# Tuning a minibinder against a DUF306 protein

The target is a DUF306 domain-containing protein from Pseudomonadota.

Target sequence: MAAAPDPAVLGAWRIEQARSEPLLDRSAARVDFGPDGQLAGNGSCNTLRGRYTLSGNTLKIGPIVTTRMACATPTMEQEDRVLTALERAATARVPPHGFLTLADADGAVLLRASRIGAKP

The 64-residue starting minibinder: RHWADANFSPEEIREAMRIVRASYGERVARELIEMLREVGELIVRFPSGSGVAIRREEIPLLLQ

Structure prediction before any mutation:
């Protein structure tokens, strides 16, 4: 059973923070929430793919599949924070004029991202 | 990401793909197998925080 994605969450997002850490400058980290429940992007080093459902603000991301390239240690540590944030995400919000915010079930912020390009 | 460096049994690999199929359906599973053929190795990460590494050589296990 799939829920329709919230239009505000759709599209591509540059990840700015994961698990309380700002990402390194010129990071490749991004996620794209597709209209048919596809999740795609890059965790900093590796391409990622997955699926999600969003009902109201309740976000569920299923298994995430990535490639297994090696990058510098700080980049790999950052990628682990990004992937862990996606794995734990339970809510998604996009306030007016704000960043995408993913939070865990307790409301703790896991990830913040800025929109890439125009809202779809 | 300690588990990502481990070798995995055929049973663990089949179970990971069963979960992917149950979660996303057969079409997505085939797309992932095609990506695996192309790139040679994929990591499947589960919401629990565990995961499995799957290599191109293990594709026959995914087709069972």
């Amino acid at each position: 059973m799939a829920a329709a994605p919230d239009p505000a969450v759709l599209g591509a997002w540059r990840i700015e923070q994961a698990r309380s850490e700002p990402l390194l400058d010129r990071s490749a980290a991004r996620v794209d929430f597709g209209p048919d429940g596809q999740l795609a992007g890059n965790g900093s080093c590796n391409t990622l793919r997955g699926r999600y459902t969003l009902s109201g603000n309740t976000l569920k991301i299923g298994p995430i599949v990535t490639t297994r390239m090696a990058c510098a240690t700080p980049t790999m540590e950052q990628e682990d924070r990004v992937l862990t944030a996606l794995e734990r995400a339970a809510t998604a919000r996009v306030p007016p004029h704000g960043f995408l915010t993913l939070a865990d079930a307790d409301g703790a912020v896991l990830l913040r991202a800025s929109r890439i390009g125009a809202k779809p | 990401r300690h588990w990502a460096d481990a070798n995995f049994s055929p049973e663990e690999i089949r179970e990971a793909m069963r979960i992917v199929r149950a979660s996303y359906g057969e079409r997505v599973a085939r797309e992932l197998i095609e990506m695996l053929r192309e790139v040679g190795e994929l990591i499947v990460r589960f919401p629990s925080g565990s995961g499995v590494a799957i290599r191109r050589e293990e594709i026959p296990l995914l087709l069972q």

The site centers on the target's strand I64–V65–T66, flanked by loop residues G62, P63, T67 and R68. Nearby, another target strand carries R49 and R51, and a helix presents D80, L83, T84 and E87.

All structures and binding outcomes here are computed predictions, not laboratory measurements. Each variant is built on and compared with the baseline, the best design so far.

## A4Y and P47F

True or false: A4Y with P47F strengthens binding? False; predicted binding is essentially unchanged, and the baseline stays. Binder loop position 4 trades a backbone hydrogen bond to target R68 for packing. F47 extends proline's contact with target G62 to K60 and I61, but binder R45 loses its salt bridge to target D80. Gains and losses may cancel.

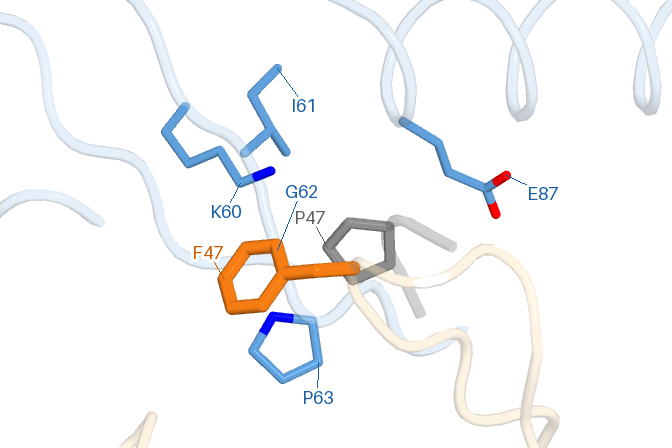
P47F beside target K60, I61, G62 and P63, with the old side chain gray, the new one orange and target residues blue. Here and below, any dashes link polar atoms that lie close in one sampled model; a bond that most other predictions lack is treated as absent in the text.

## R45M

Could R45M boost affinity? No, predicted binding stays level, and arginine remains. On the binder's strand, methionine keeps the backbone hydrogen bond to target I64 and still rests against L83 and E87. Its lost salt bridges to target D80 and E87 pass to binder R1, which may compensate.

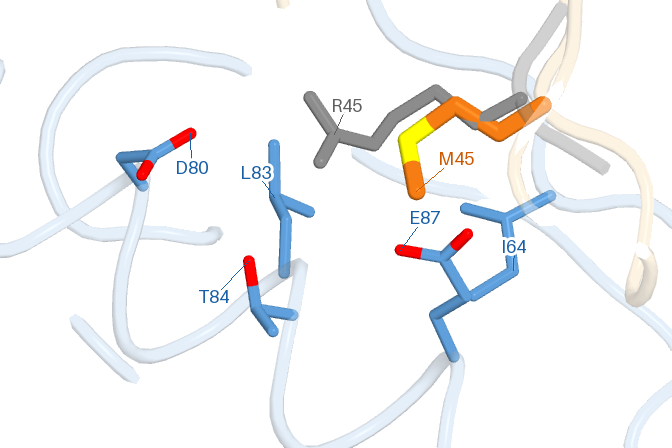
R45M among target I64, D80, L83, T84 and E87.

## R45W

Is R45W affinity-enhancing, affinity-reducing or neutral? Affinity-reducing, in the prediction. Tryptophan contacts target I64 and T66, abandoning the helix that both arginine and methionine reach. A flexible side chain seems to fit better than a rigid ring.

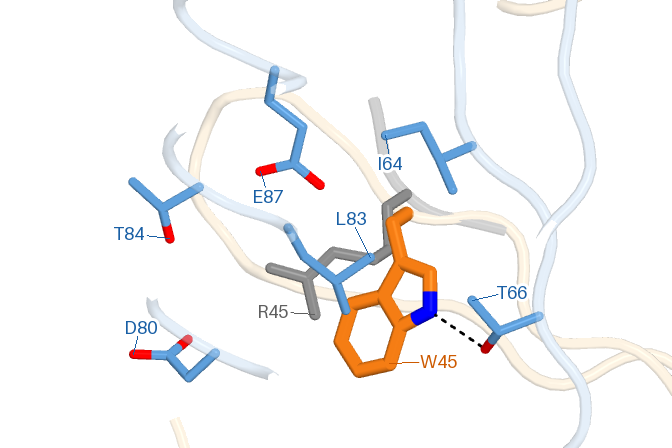
R45W with target I64, T66, D80, L83 and E87.

## V44L and F46S

Is it true that V44L with F46S strengthens binding? No, predicted binding weakens. Leucine still meets target V65, but serine gives up phenylalanine's packing against target P63 and only grazes E87. Losing that nonpolar contact may matter, though neither strand substitution is tested alone.

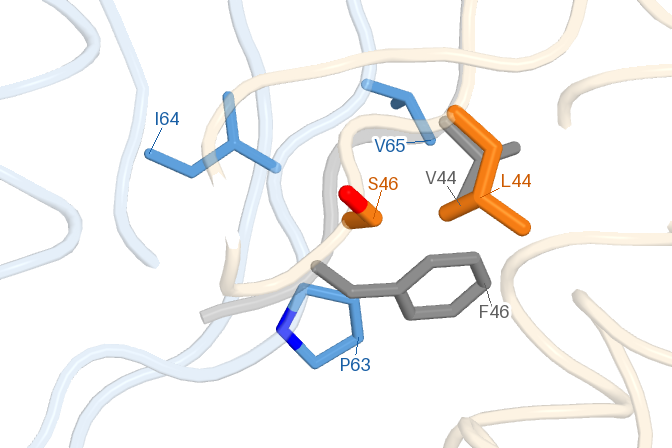
V44L and F46S beside target P63, I64 and V65.

## S23L and L42W

Could S23L with L42W tighten binding? No, predicted binding falls sharply. In the baseline, binder S23 touches target P63, and binder L42 lies against target V65 and T67. The variant cannot be placed reliably, so its contacts offer no explanation.

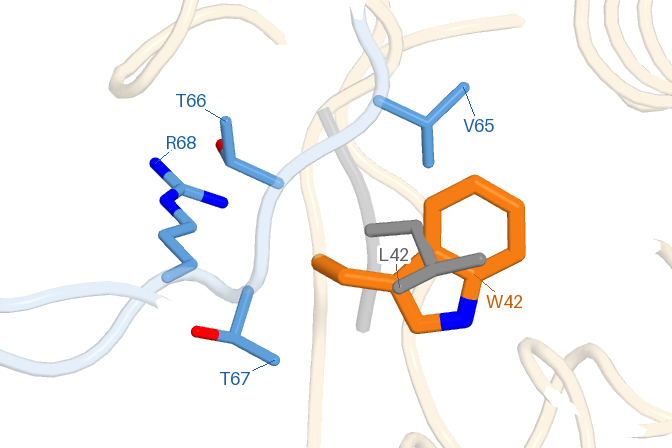
L42W with target V65, T66, T67 and R68.

## V20S

Does V20S raise affinity, lower it or leave it alone? It lowers predicted affinity. Neither residue consistently touches the target from this spot in the binder's first helix. Polar serine may weaken the binder's internal packing.

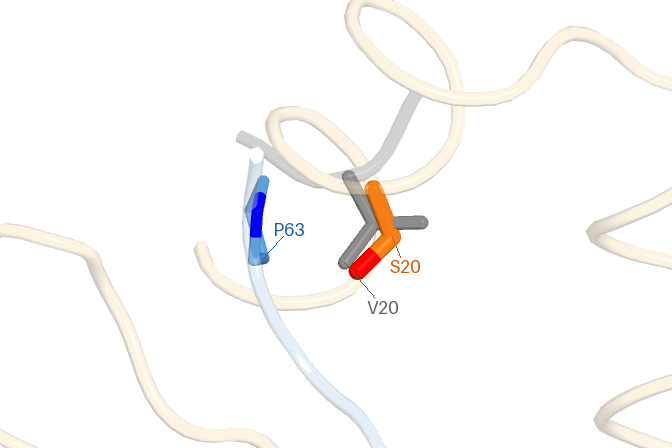
V20S near target P63.

## L42F

True or false: L42F improves binding? False; modelled binding gets weaker. Leucine spans target V65 and T67, whereas phenylalanine meets only V65, and binder V39 also loses touch with T67. The flat ring apparently fits less well than branched leucine.

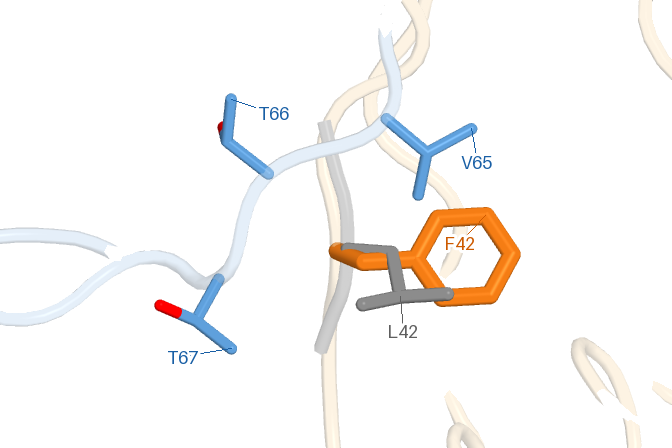
L42F beside target V65, T66 and T67.

## E41M

Could E41M boost affinity? Yes, predicted binding improves, and this variant becomes the baseline. Methionine gives up glutamate's salt bridge to target R68 but still lies against it and adds a hydrogen bond between their backbones. Extending the strand pairing may be worth more than the charge pair.

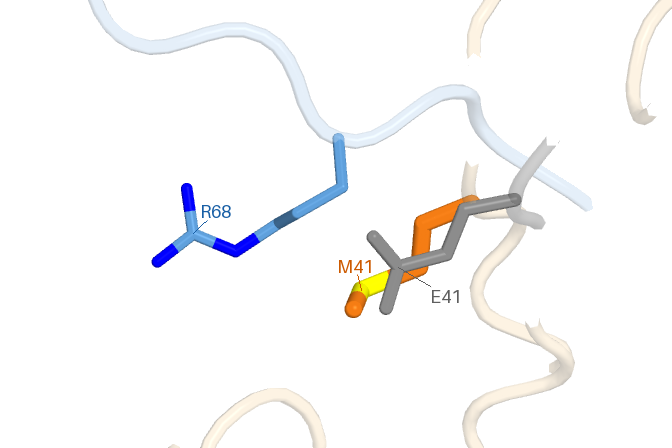
E41M beside target R68.

## S23Q

Would you call S23Q enhancing, reducing or neutral for affinity? Reducing, as modelled. Glutamine keeps the backbone hydrogen bond from the binder's first helix to target R51 and adds contact with P63, so the contacts leave the decline unexplained.

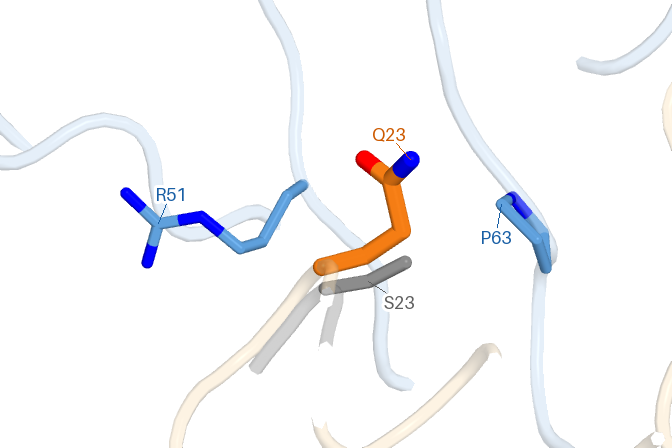
S23Q with target R51 and P63.

## M35N

Is it true that M35N strengthens binding? No, predicted binding weakens. Methionine reaches from the binder's second helix to target T67, while asparagine makes no lasting contact. It is probably too short and polar for that packing role.

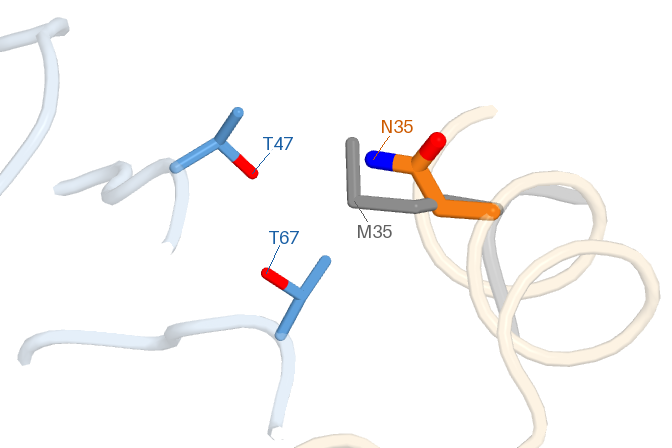
M35N near target T47 and T67.

## P47W

Could P47W improve affinity? No, computed binding declines. Tryptophan keeps the contact with target G62, adds K60 and hydrogen-bonds to the I61 backbone. These gains do not explain the result; perhaps proline's rigidity helps shape the binder's loop.

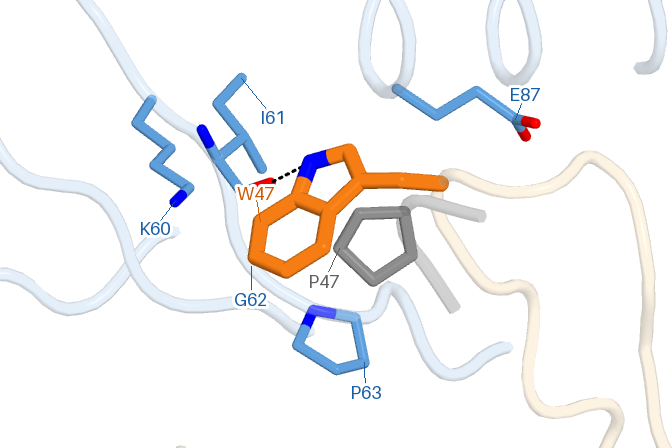
P47W beside target K60, I61, G62 and P63.

## V44I and R45M

Is V44I with R45M affinity-enhancing, affinity-reducing or neutral? Affinity-reducing, by prediction. Isoleucine still meets target V65, while methionine again forfeits the salt bridges to target D80 and E87. R45M alone is neutral on the earlier baseline, but here binder R1 gains no replacement bridges, so either substitution could be responsible.

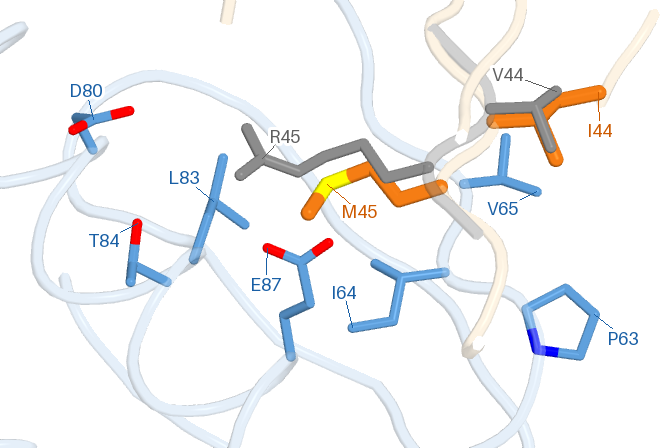
V44I and R45M with target I64, V65, D80, L83 and E87.

## M41S

True or false: M41S strengthens binding? False; predicted binding drops. Serine still touches target R68 but, like glutamate, lacks the backbone hydrogen bond. Methionine's long nonpolar side chain may help seat this end of the binder's strand.

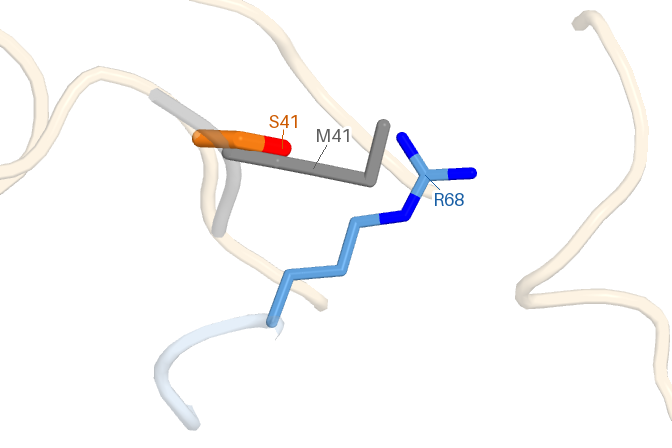
M41S beside target R68.

## M17W

Could M17W boost affinity? Yes, predicted binding improves greatly, and M17W joins E41M in the baseline. Neither residue makes a stable target contact from the binder's first helix. Tryptophan may instead brace the binder's own fold, though the contacts cannot confirm this.

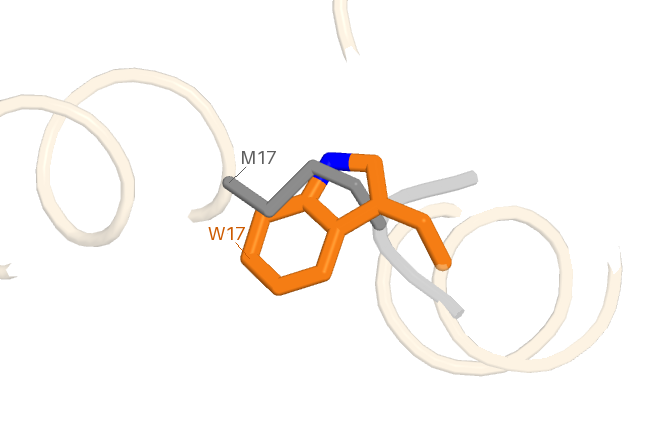
M17W, with no target residue close enough to draw.

## Y24E and S48D

Do Y24E and S48D together raise affinity, lower it or leave it level? They raise predicted affinity, and both enter the baseline. Tyrosine's hydrogen bonds to the target backbone at R49, G50 and P63 give way to a glutamate salt bridge with R49, a plausible match for this basic patch. Binder V20 now meets target V65, and binder V28 meets R49. Binder loop position 48 has no persistent contact before or after, but neither substitution can claim sole credit.

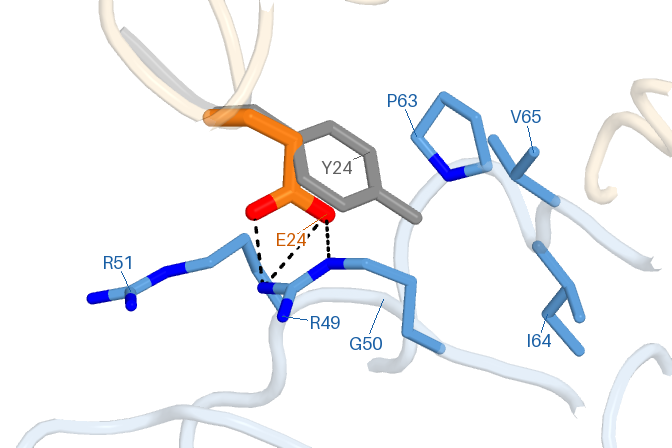
Y24E with target R49, G50, R51, P63 and V65.

## E24L

Is it true that E24L strengthens binding? No, predicted binding is about the same, so glutamate stays. Leucine loses the salt bridge but nestles against target R49, G50 and P63 and makes a backbone hydrogen bond to Q38. Charge therefore seems optional here.

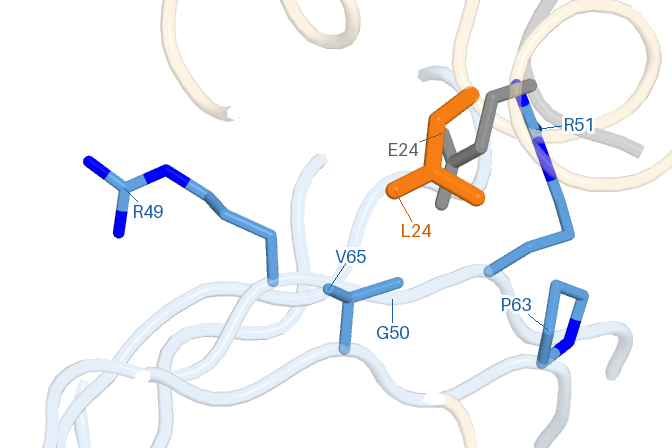
E24L with target R49, G50, R51 and P63.

## V28S

Could V28S tighten binding? No, modelled binding stays level, and valine remains. Serine, in the binder's second helix, loses valine's contact with target R49, and binder E24 loses its salt bridge too. Both interactions appear dispensable.

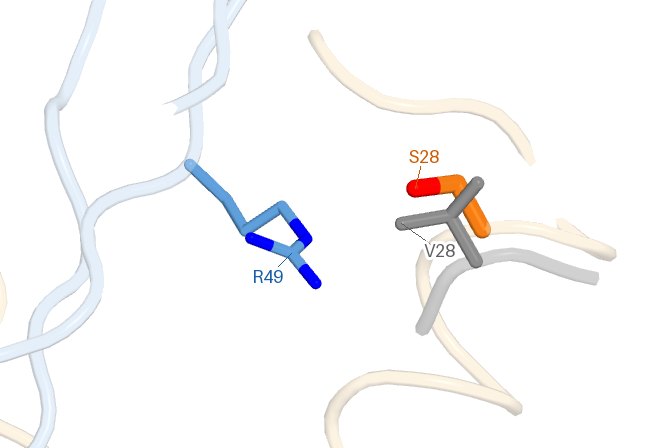
V28S near target R49.

## The final design and what the target favors

The best design carries M17W, Y24E, E41M and S48D, and is predicted to bind far better than the start, with a confidently modelled interface.

Final sequence: RHWADANFSPEEIREAWRIVRASEGERVARELIEMLREVGMLIVRFPDGSGVAIRREEIPLLLQ

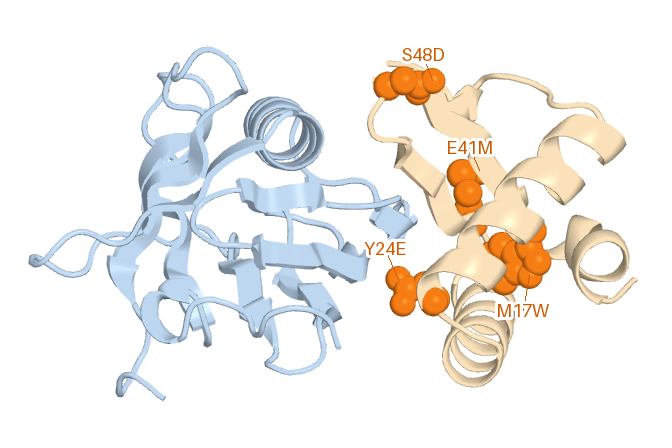
The final complex, with the target pale blue, the binder pale orange and the substituted side chains as orange spheres.

The predictions favor a binder strand whose I43 and R45 pair with the target backbone at T66 and I64. Along it, they favor methionine at 41 against target R68, leucine at 42 across target V65 and T67, and a long, flexible residue at 45 reaching the target's acidic helix. Binder F46 and P47 cover target P63 and G62, while binder M35 supplies nonpolar contact with target T67.

In the binder's first helix, the predictions favor tryptophan at 17, valine at 20 and serine at 23, while 24 accepts glutamate or leucine. They argue against aromatic bulk at binder position 42, tryptophan at 45 or 47, and short polar residues at 20, 35 or 41. Extra contacts alone do not ensure better predicted binding, and a position without any can still matter greatly.